# Which side chains suit this target? Questions and answers on a Rieske domain binder

The target is a bacterial Rieske domain-containing protein; the sequence shown may be one domain of it.

Target sequence: MKPYKVCKVEDLKSGERKLLTIEGRNIGLFNVKGKYTAIKNSCPHQGAPLCEGRVEGMTVVKKNRELEYIRDGEILRCPWHGWEFDLLNGNSIFNPLKCRTKAYKVTIEKDPVETYPVTIENEYIFVHI

Starting binder sequence: NDEEERYREMLMIRFLRILRENGALEQLAIAAKERGISPTPEGMTDEQAEIYLEVLYEVAEAI

This is the structural model for those sequences.
Amino acid sequence: MKPYKVCKVEDLKSGERKLLTIEGRNIGLFNVKGKYTAIKNSCPHQGAPLCEGRVEGMTVVKKNRELEYIRDGEILRCPWHGWEFDLLNGNSIFNPLKCRTKAYKVTIEKDPVETYPVTIENEYIFVHI
Amino acid sequence: NDEEERYREMLMIRFLRILRENGALEQLAIAAKERGISPTPEGMTDEQAEIYLEVLYEVAEAI
Repeated sequence: MKPYKVCKVEDLKSGERKLLTIEGRNIGLFNVKGKYTAIKNSCPHQGAPLCEGRVEGMTVVKKNRELEYIRDGEILRCPWHGWEFDLLNGNSIFNPLKCRTKAYKVTIEKDPVETYPVTIENEYIFVHI
Repeated sequence: NDEEERYREMLMIRFLRILRENGALEQLAIAAKERGISPTPEGMTDEQAEIYLEVLYEVAEAI
């Protein structure tokens, strides 16, 4: 992998993103509450420009069966068909295999989006490809 | 178990949102009928709910 200098840390504030092309690859660099993540700008569903989508939270079902909205600013929603991905790790939120028997709870995440390592050196952000 | 049921319900909510927003509820009704289950999530056994999620995923992936 080779590091590519993107911008200064101060130029990418929490909740912001930069859409990049590095070595012919379309990449979104996100600041997610102080954590920097770089993901492929292509939805594994149909190839939509994923990183142009909305960043939201997610609805979960509480123990009392009421709905709760959590993780605002951490979930990337594909602009074409609304598939949702965890910005922190690239995993899909939609994984029906986790809903089967107990064995399915520990099985492979389906259709993740590709992520790239991000480092910070001398107040500059680097994406590694 | 209760955690698994809540996770399934969360996924149903999210997949139904996808299908509704993409005008695919008719496709859901057709696919559910082919599997012998209701296209609505009310009153399902755990077995029916698992099949329902498979159908939701199949329809969502095909759009």

Every structure and outcome below is computed, not measured; no experiment has yet tested any of these effects.

## 1. Positions 4 and 7

Suppose E to R at position 4 and Y to N at position 7 were both present in the starting design. Both residues sit on the binder's first helix, where E4 packs against the target's C99 and Y7 against K98 and C99. Would this binder become a poorer binder of the target?

Result: No, a better one, by prediction, and both swaps are carried forward. The contacts do not explain the gain: R4 only grazes the target's C99 and T101, and N7 has no lasting contact. The swaps came together, so neither can be credited alone.

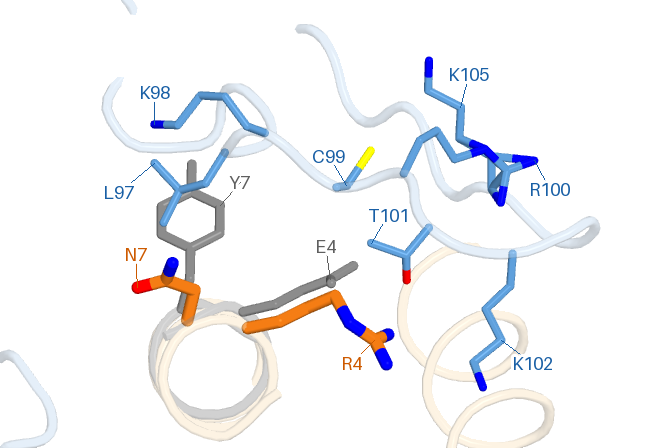
Close-up of E4R and Y7N near the target's K98, C99 and T101, with the old side chains gray, the new ones orange and the target's residues blue. Only one of the repeated predictions is pictured each time, with dashes for its possible hydrogen bonds; a bond that most other predictions lack is treated as absent in the text.

## 2. Positions 9, 11 and 18

Explain what E to L at position 9, L to H at position 11 and I to L at position 18 do to the binding of the best design so far. All three are on helix 1. E9 packs on the target's V61 and forms a salt bridge with R65, L11 packs on F94, and I18 packs on G82, W83 and F94.

Result: Together they are predicted to leave binding about unchanged, so the best design so far stays as it was. L9 keeps V61 but gives up the charged pair. H11 keeps F94, adds N95 and C99, and hydrogen-bonds to the backbone of I93 and N95. L18 still covers W83 and F94. Gains and losses may simply offset each other.

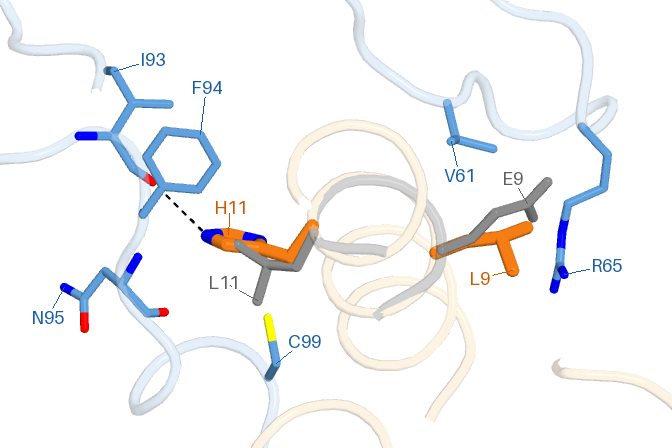
Close-up of E9L and L11H beside the target's V61, R65, F94 and N95.

## 3. Position 57

Would the Y to I variant at position 57 bind the target weaker than the best design so far, or stronger? Y57, on helix 3, packs on the target's W83, I108 and E109, and its side chain hydrogen-bonds to the backbone of E109.

Result: Much weaker, most likely, and the swap is dropped. I57 packs only on the target's Y104, and the binder's I18 also loses W83 and F94. A likely reason is that isoleucine has neither an aromatic ring nor a hydroxyl group to replace what tyrosine offered.

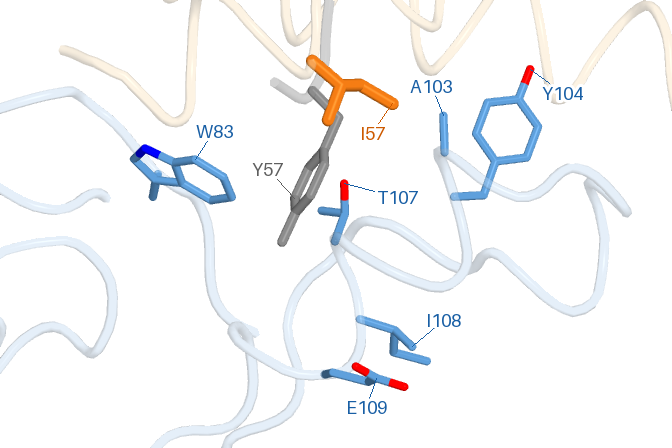
Close-up of Y57I with the target's W83, Y104, I108 and E109.

## 4. Positions 17 and 47

Report the expected binding outcome of R to H at position 17 with E to D at position 47, relative to the best design so far. On helix 1, R17 forms salt bridges with the target's E56 and E84 and packs on R77, despite the like charge. On helix 3, E47 packs on Y104.

Result: Likely strongly impaired, so neither swap is kept. H17 and D47 both lack steady contact with the target, and the binder's E21 loses its salt bridge with R77. Histidine is shorter than arginine and mostly uncharged, which probably makes it a poor partner for two acids, but the swap at 47 may also contribute.

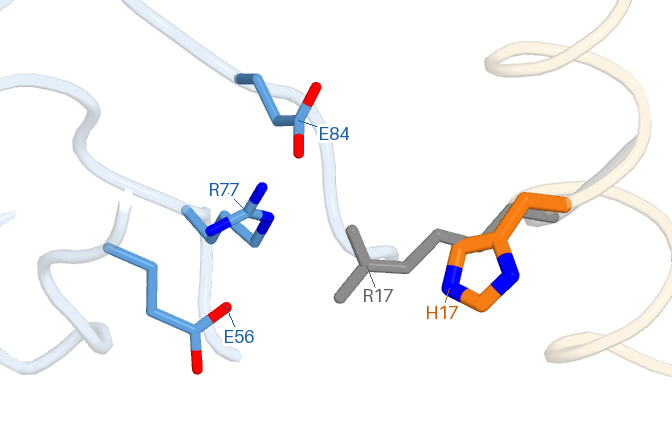
Close-up of R17H near the target's E56, R77 and E84.

## 5. Position 15

Suppose F to V at position 15 were present in the best design so far. F15, on helix 1, packs on the target's W83, F94 and I108. Would this binder become a poorer binder of the target?

Result: Yes, a far poorer one, according to the model, and F15 stays. V15 cannot be placed with confidence, so its contacts are unknown. Valine is smaller and has no ring, so it probably fills this greasy, aromatic site badly.

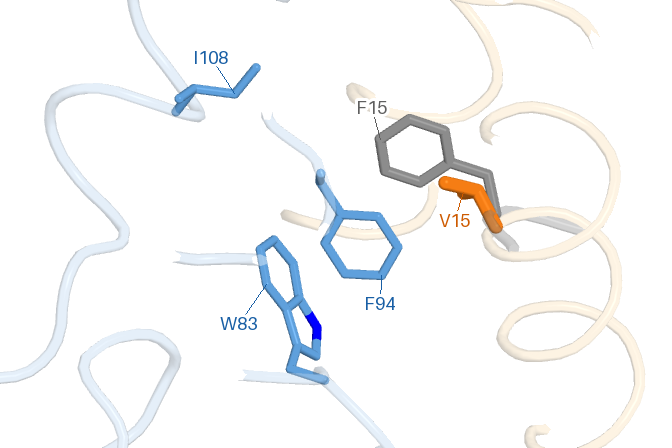
Close-up of F15V with the target's W83, F94 and I108.

## 6. Position 17 again

Explain what R to Y at position 17 does to the binding of the best design so far, in which R17 pairs with the target's E56 and E84 and packs on R77.

Result: It is predicted to impair binding, and it is not adopted. Y17 still packs on R77 but has lost both acidic partners. Nearby, the binder's R14 no longer hydrogen-bonds to the backbone of T59. Tyrosine carries no positive charge, which likely accounts for part of the loss.

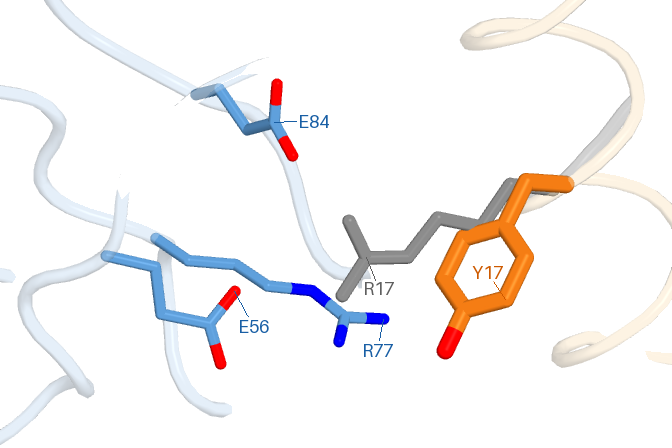
Close-up of R17Y near the target's E56, R77 and E84.

## 7. Positions 9 and 50

Would the variant with E to Y at position 9 and E to L at position 50 bind the target weaker than the best design so far, or stronger? E9 packs on the target's V61 and pairs with R65; E50, on helix 3, packs on Y104 and V106.

Result: Much weaker, most likely, and the best design so far is unchanged. Y9 keeps V61 without the salt bridge, and L50 keeps only Y104. The binder's R6 also loses its hydrogen bond to the backbone of V61. Each swap removes a negative charge, and at position 9 that charge had faced a basic residue; the two effects cannot be separated.

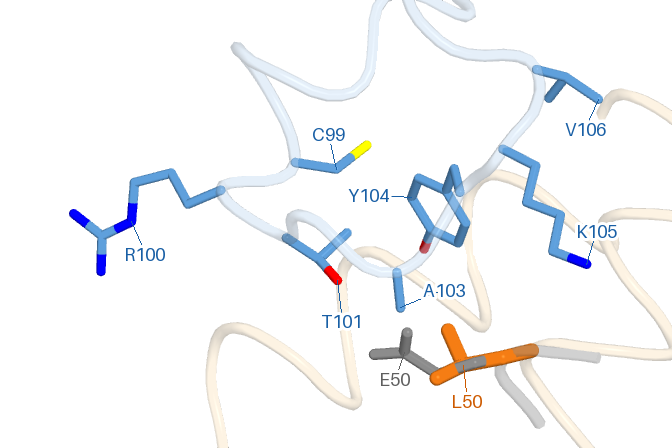
Close-up of E50L with the target's R100, Y104 and V106.

## 8. Position 9 alone

Report the expected binding outcome of E to A at position 9 relative to the best design so far, where E9 packs on the target's V61 and forms a salt bridge with R65.

Result: Likely impaired, so E9 is retained. A9 makes only a slight contact with V61 and none with R65. Alanine is short and uncharged, so it can neither reach nor pair as glutamate did.

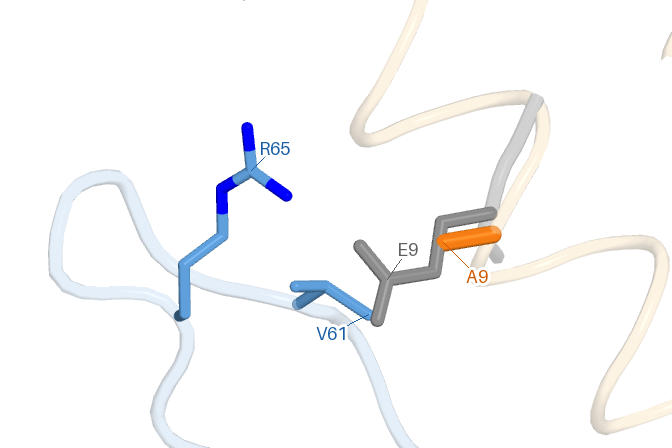
Close-up of E9A beside the target's V61 and R65.

## 9. Positions 14, 61 and 63

Suppose R to F at position 14, E to G at position 61 and I to H at position 63 were present in the best design so far. R14, on helix 1, packs on the target's M58, I93 and F94, hydrogen-bonds to the backbone of T59 and pairs with E84. E61, on helix 3, pairs with K110, while its backbone hydrogen-bonds to H45. I63, at the tail, packs on H81. Would this binder become a poorer binder of the target?

Result: Yes, a far poorer one, the model predicts, and all three swaps are dropped. None of the new residues has a reliable position in the model. Phenylalanine and glycine cannot form the charged pairs that R14 and E61 made, a plausible cause, though the share of each swap is unknown.

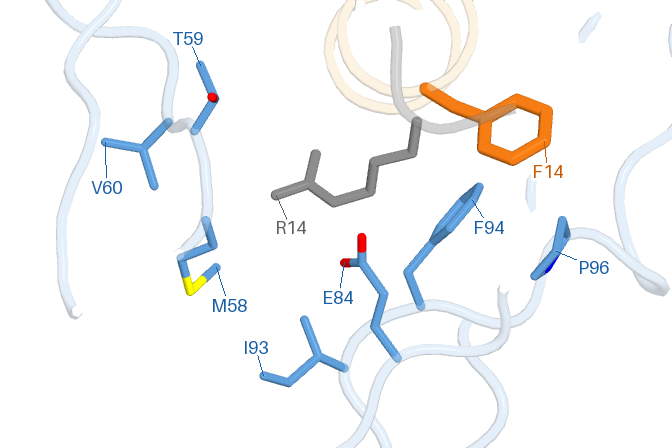
Close-up of R14F with the target's M58, T59, E84, I93 and F94.

## 10. Positions 18, 37 and 38

Explain what I to M at position 18, I to V at position 37 and S to G at position 38 do to the binding of the best design so far. I18 packs on the target's G82, W83 and F94; I37 and S38 lie in a loop without steady target contact.

Result: Together they are predicted to enhance binding, and all three are carried forward. M18 keeps W83 and F94, and the loop residues still touch nothing on the target. The binder's Y57 gains K110, but R17 loses its salt bridge with E84. These contacts do not clearly explain the improvement, and no single swap can claim it.

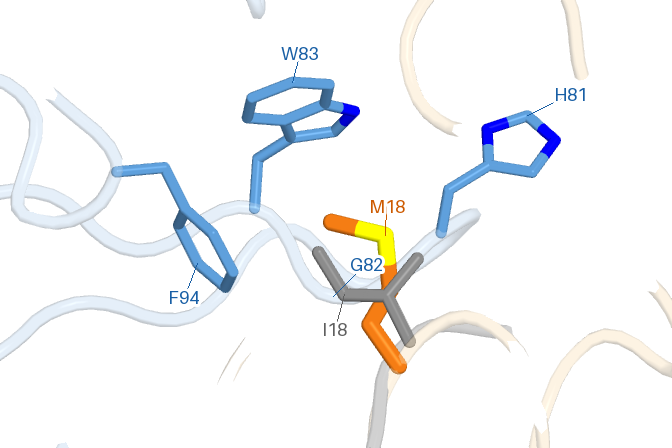
Close-up of I18M near the target's G82, W83 and F94.

## 11. Position 61

Would the E to W variant at position 61 bind the target weaker than the best design so far, or stronger? Here E61, near the end of helix 3, touches the target only through its backbone, which hydrogen-bonds to H45.

Result: Stronger, most likely, and W61 joins the best design so far. It keeps the backbone bond and now packs on the target's P44, H45, W83 and D111. Tryptophan's large aromatic side chain probably covers surface that glutamate left open. The binder's E50 also gains hydrogen bonds to T101, while E5 loses its salt bridge with R65.

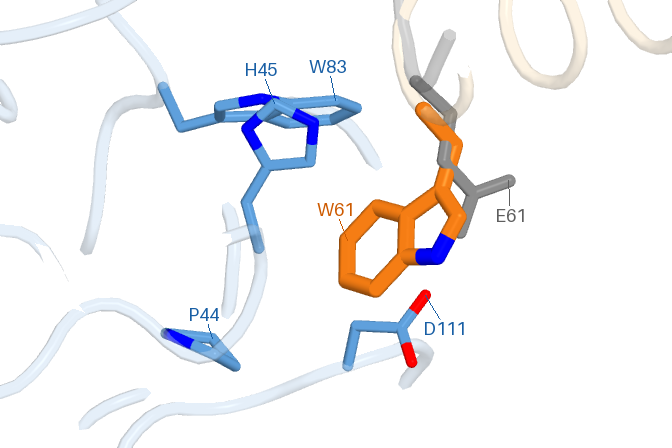
Close-up of E61W with the target's P44, H45, W83 and D111.

## 12. Positions 6, 21 and 22

Report the expected binding outcome of R to D at position 6, E to W at position 21 and N to S at position 22, relative to the best design so far. All are on helix 1. R6 hydrogen-bonds to the backbone of the target's V61 and packs on V61, K62 and K63; E21 pairs with R77; N22 packs on H81 and hydrogen-bonds to its backbone.

Result: Likely strongly impaired, so none is kept. D6 only brushes V61 and K62, and W21 and S22 hold no steady contact. Losing the charged partner of R77 is one probable cost, but the three swaps cannot be told apart.

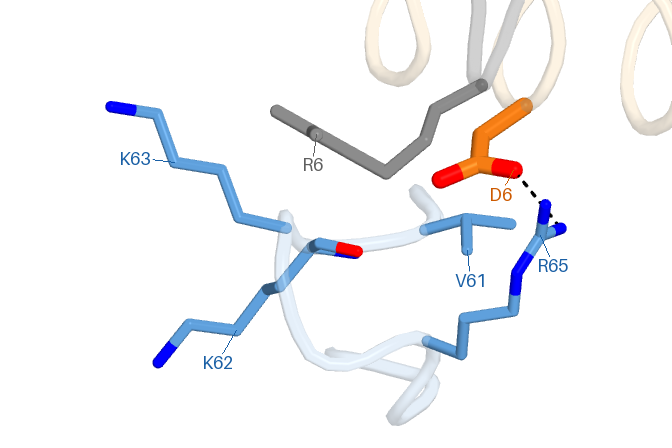
Close-up of R6D near the target's V61, K62 and K63.

## 13. Positions 10 and 57

Suppose M to F at position 10 and Y to R at position 57 were present in the best design so far. M10, on helix 1, packs on the target's T59, V60 and V61. Y57 packs on W83, P96 and K110 and hydrogen-bonds to D111. Would this binder become a poorer binder of the target?

Result: Yes, a poorer one, by prediction, and both swaps are set aside. F10 still packs well, on M58, T59, V60 and I93. R57 hydrogen-bonds to N95 and to the backbone of F94, but no longer packs on W83 or P96. The missing aromatic ring at 57 may matter most, though the pair was tried only together.

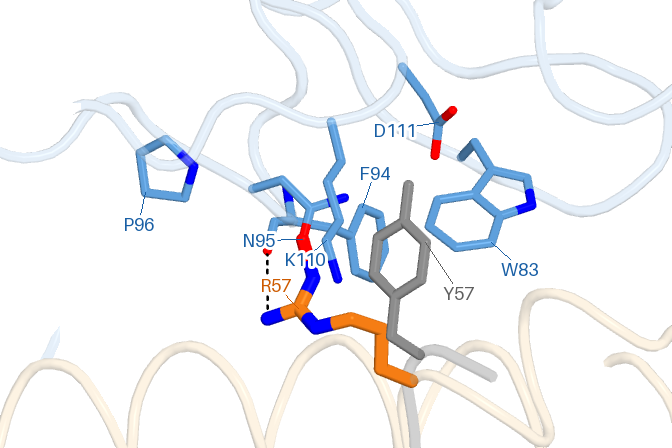
Close-up of Y57R with the target's W83, F94, N95, P96 and D111.

## 14. Positions 11 and 50

Explain what L to F at position 11 and E to N at position 50 do to the binding of the best design so far. L11 packs on the target's F94, P96 and C99. E50 packs on R100 and T101 and hydrogen-bonds to T101, both side chain and backbone.

Result: Together they are predicted to impair binding severely, and neither is adopted. F11 holds F94 and C99 and gains N95, but loses P96. N50 makes only faint contact and no hydrogen bonds. Asparagine is shorter than glutamate and uncharged, which may explain that loss; the effect of F11 remains unclear.

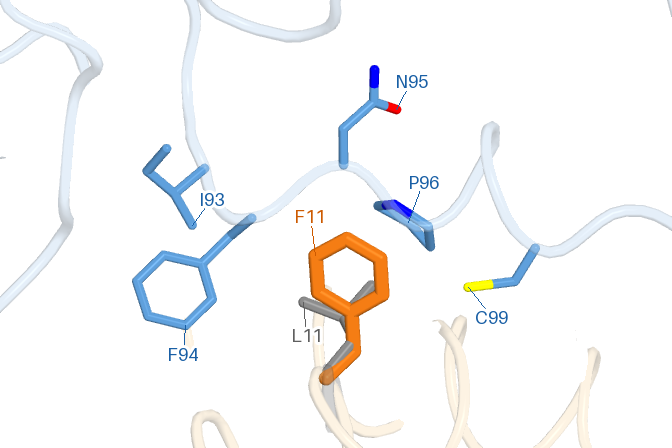
Close-up of L11F near the target's F94, N95, P96 and C99.

## 15. Positions 11, 46 and 50

Would the variant with L to Y at position 11, D to Q at position 46 and E to M at position 50 bind the target weaker than the best design so far, or stronger? L11 and E50 have the contacts just described, and D46, on helix 3, packs on the target's T101.

Result: Much weaker, most likely, so the best design so far stands. Y11 hydrogen-bonds to the backbone of I93 and N95 but loses P96. Q46 has no steady contact, and M50 packs on C99 and R100 without hydrogen bonds. Methionine cannot replace glutamate's charge or its bonds to T101, a likely part of the cost.

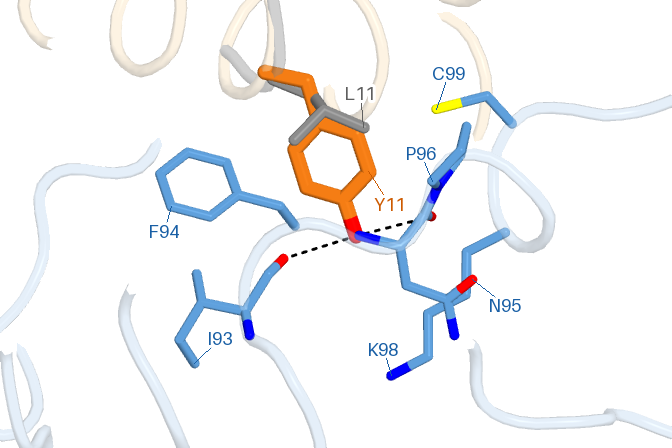
Close-up of L11Y with the target's I93, F94, N95, P96 and C99.

## 16. Positions 9 and 10

Report the expected binding outcome of E to Q at position 9 and M to T at position 10, relative to the best design so far, in which E9 pairs with the target's R65 and M10 packs on T59, V60 and V61.

Result: Likely comparable, so the best design so far is unchanged. Q9 hydrogen-bonds to R65 and packs on V61. T10 packs on V60 alone but hydrogen-bonds to the backbone of V61. Polar links probably make up for the lost charge and the smaller side chain.

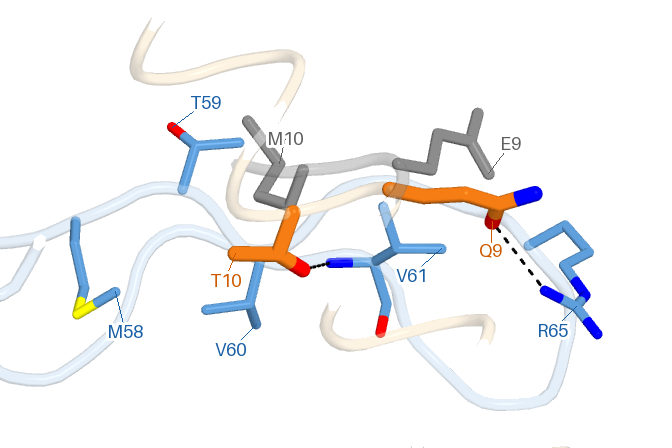
Close-up of E9Q and M10T beside the target's T59, V60, V61 and R65.

## The overall best design

The best design overall is the variant that gained W61. It also carries R4, N7, M18, V37 and G38, and it is predicted to bind far better than the starting design.

Final binder sequence: NDERERNREMLMIRFLRMLRENGALEQLAIAAKERGVGPTPEGMTDEQAEIYLEVLYEVAWAI

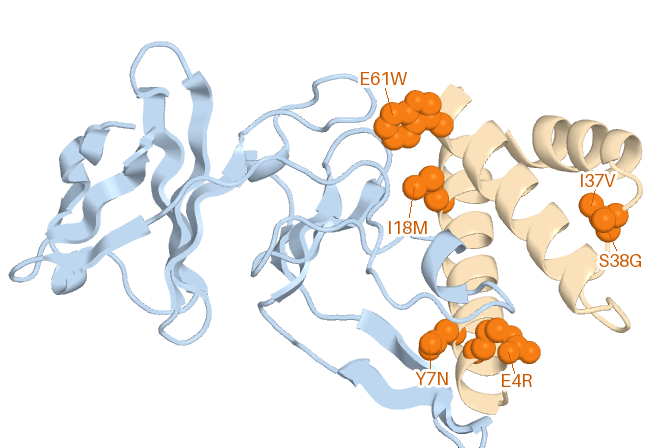
The whole final complex, with the target pale blue, the binder pale orange and the side chains that differ from the start shown as orange spheres.

## What this target wants from a binder

The predictions favor a greasy, aromatic center facing the target's W83 and F94. Position 15 wants phenylalanine, and valine there is costly. Position 57 wants tyrosine: isoleucine alone does badly, and arginine does worse in a pair. Position 61 rewards tryptophan. Position 18 accepts isoleucine, leucine or methionine, all of which keep W83 and F94.

Around this center, charge should match charge. Position 17 favors arginine over tyrosine, although its salt bridges are absent from the final model. Position 9 favors glutamate facing R65; alanine is worse, yet leucine and glutamine held level alongside other swaps, so the charge helps without being essential. Arginine at 6 and 14, glutamate at 21 and asparagine at 22 look worth keeping, but they were only changed in groups.

Glutamate at 50 binds T101, and every variant that replaced it fared far worse, always with another swap present. Two of those also put an aromatic residue at 11, so leucine is the safer choice there, with some doubt. Position 10 is more tolerant.

Avoid short or uncharged side chains where a salt bridge is at stake, and avoid losing aromatic rings beside W83. The gains that came with positions 4 and 7, and with 18, 37 and 38, are worth keeping as sets, since their contacts do not show why they help.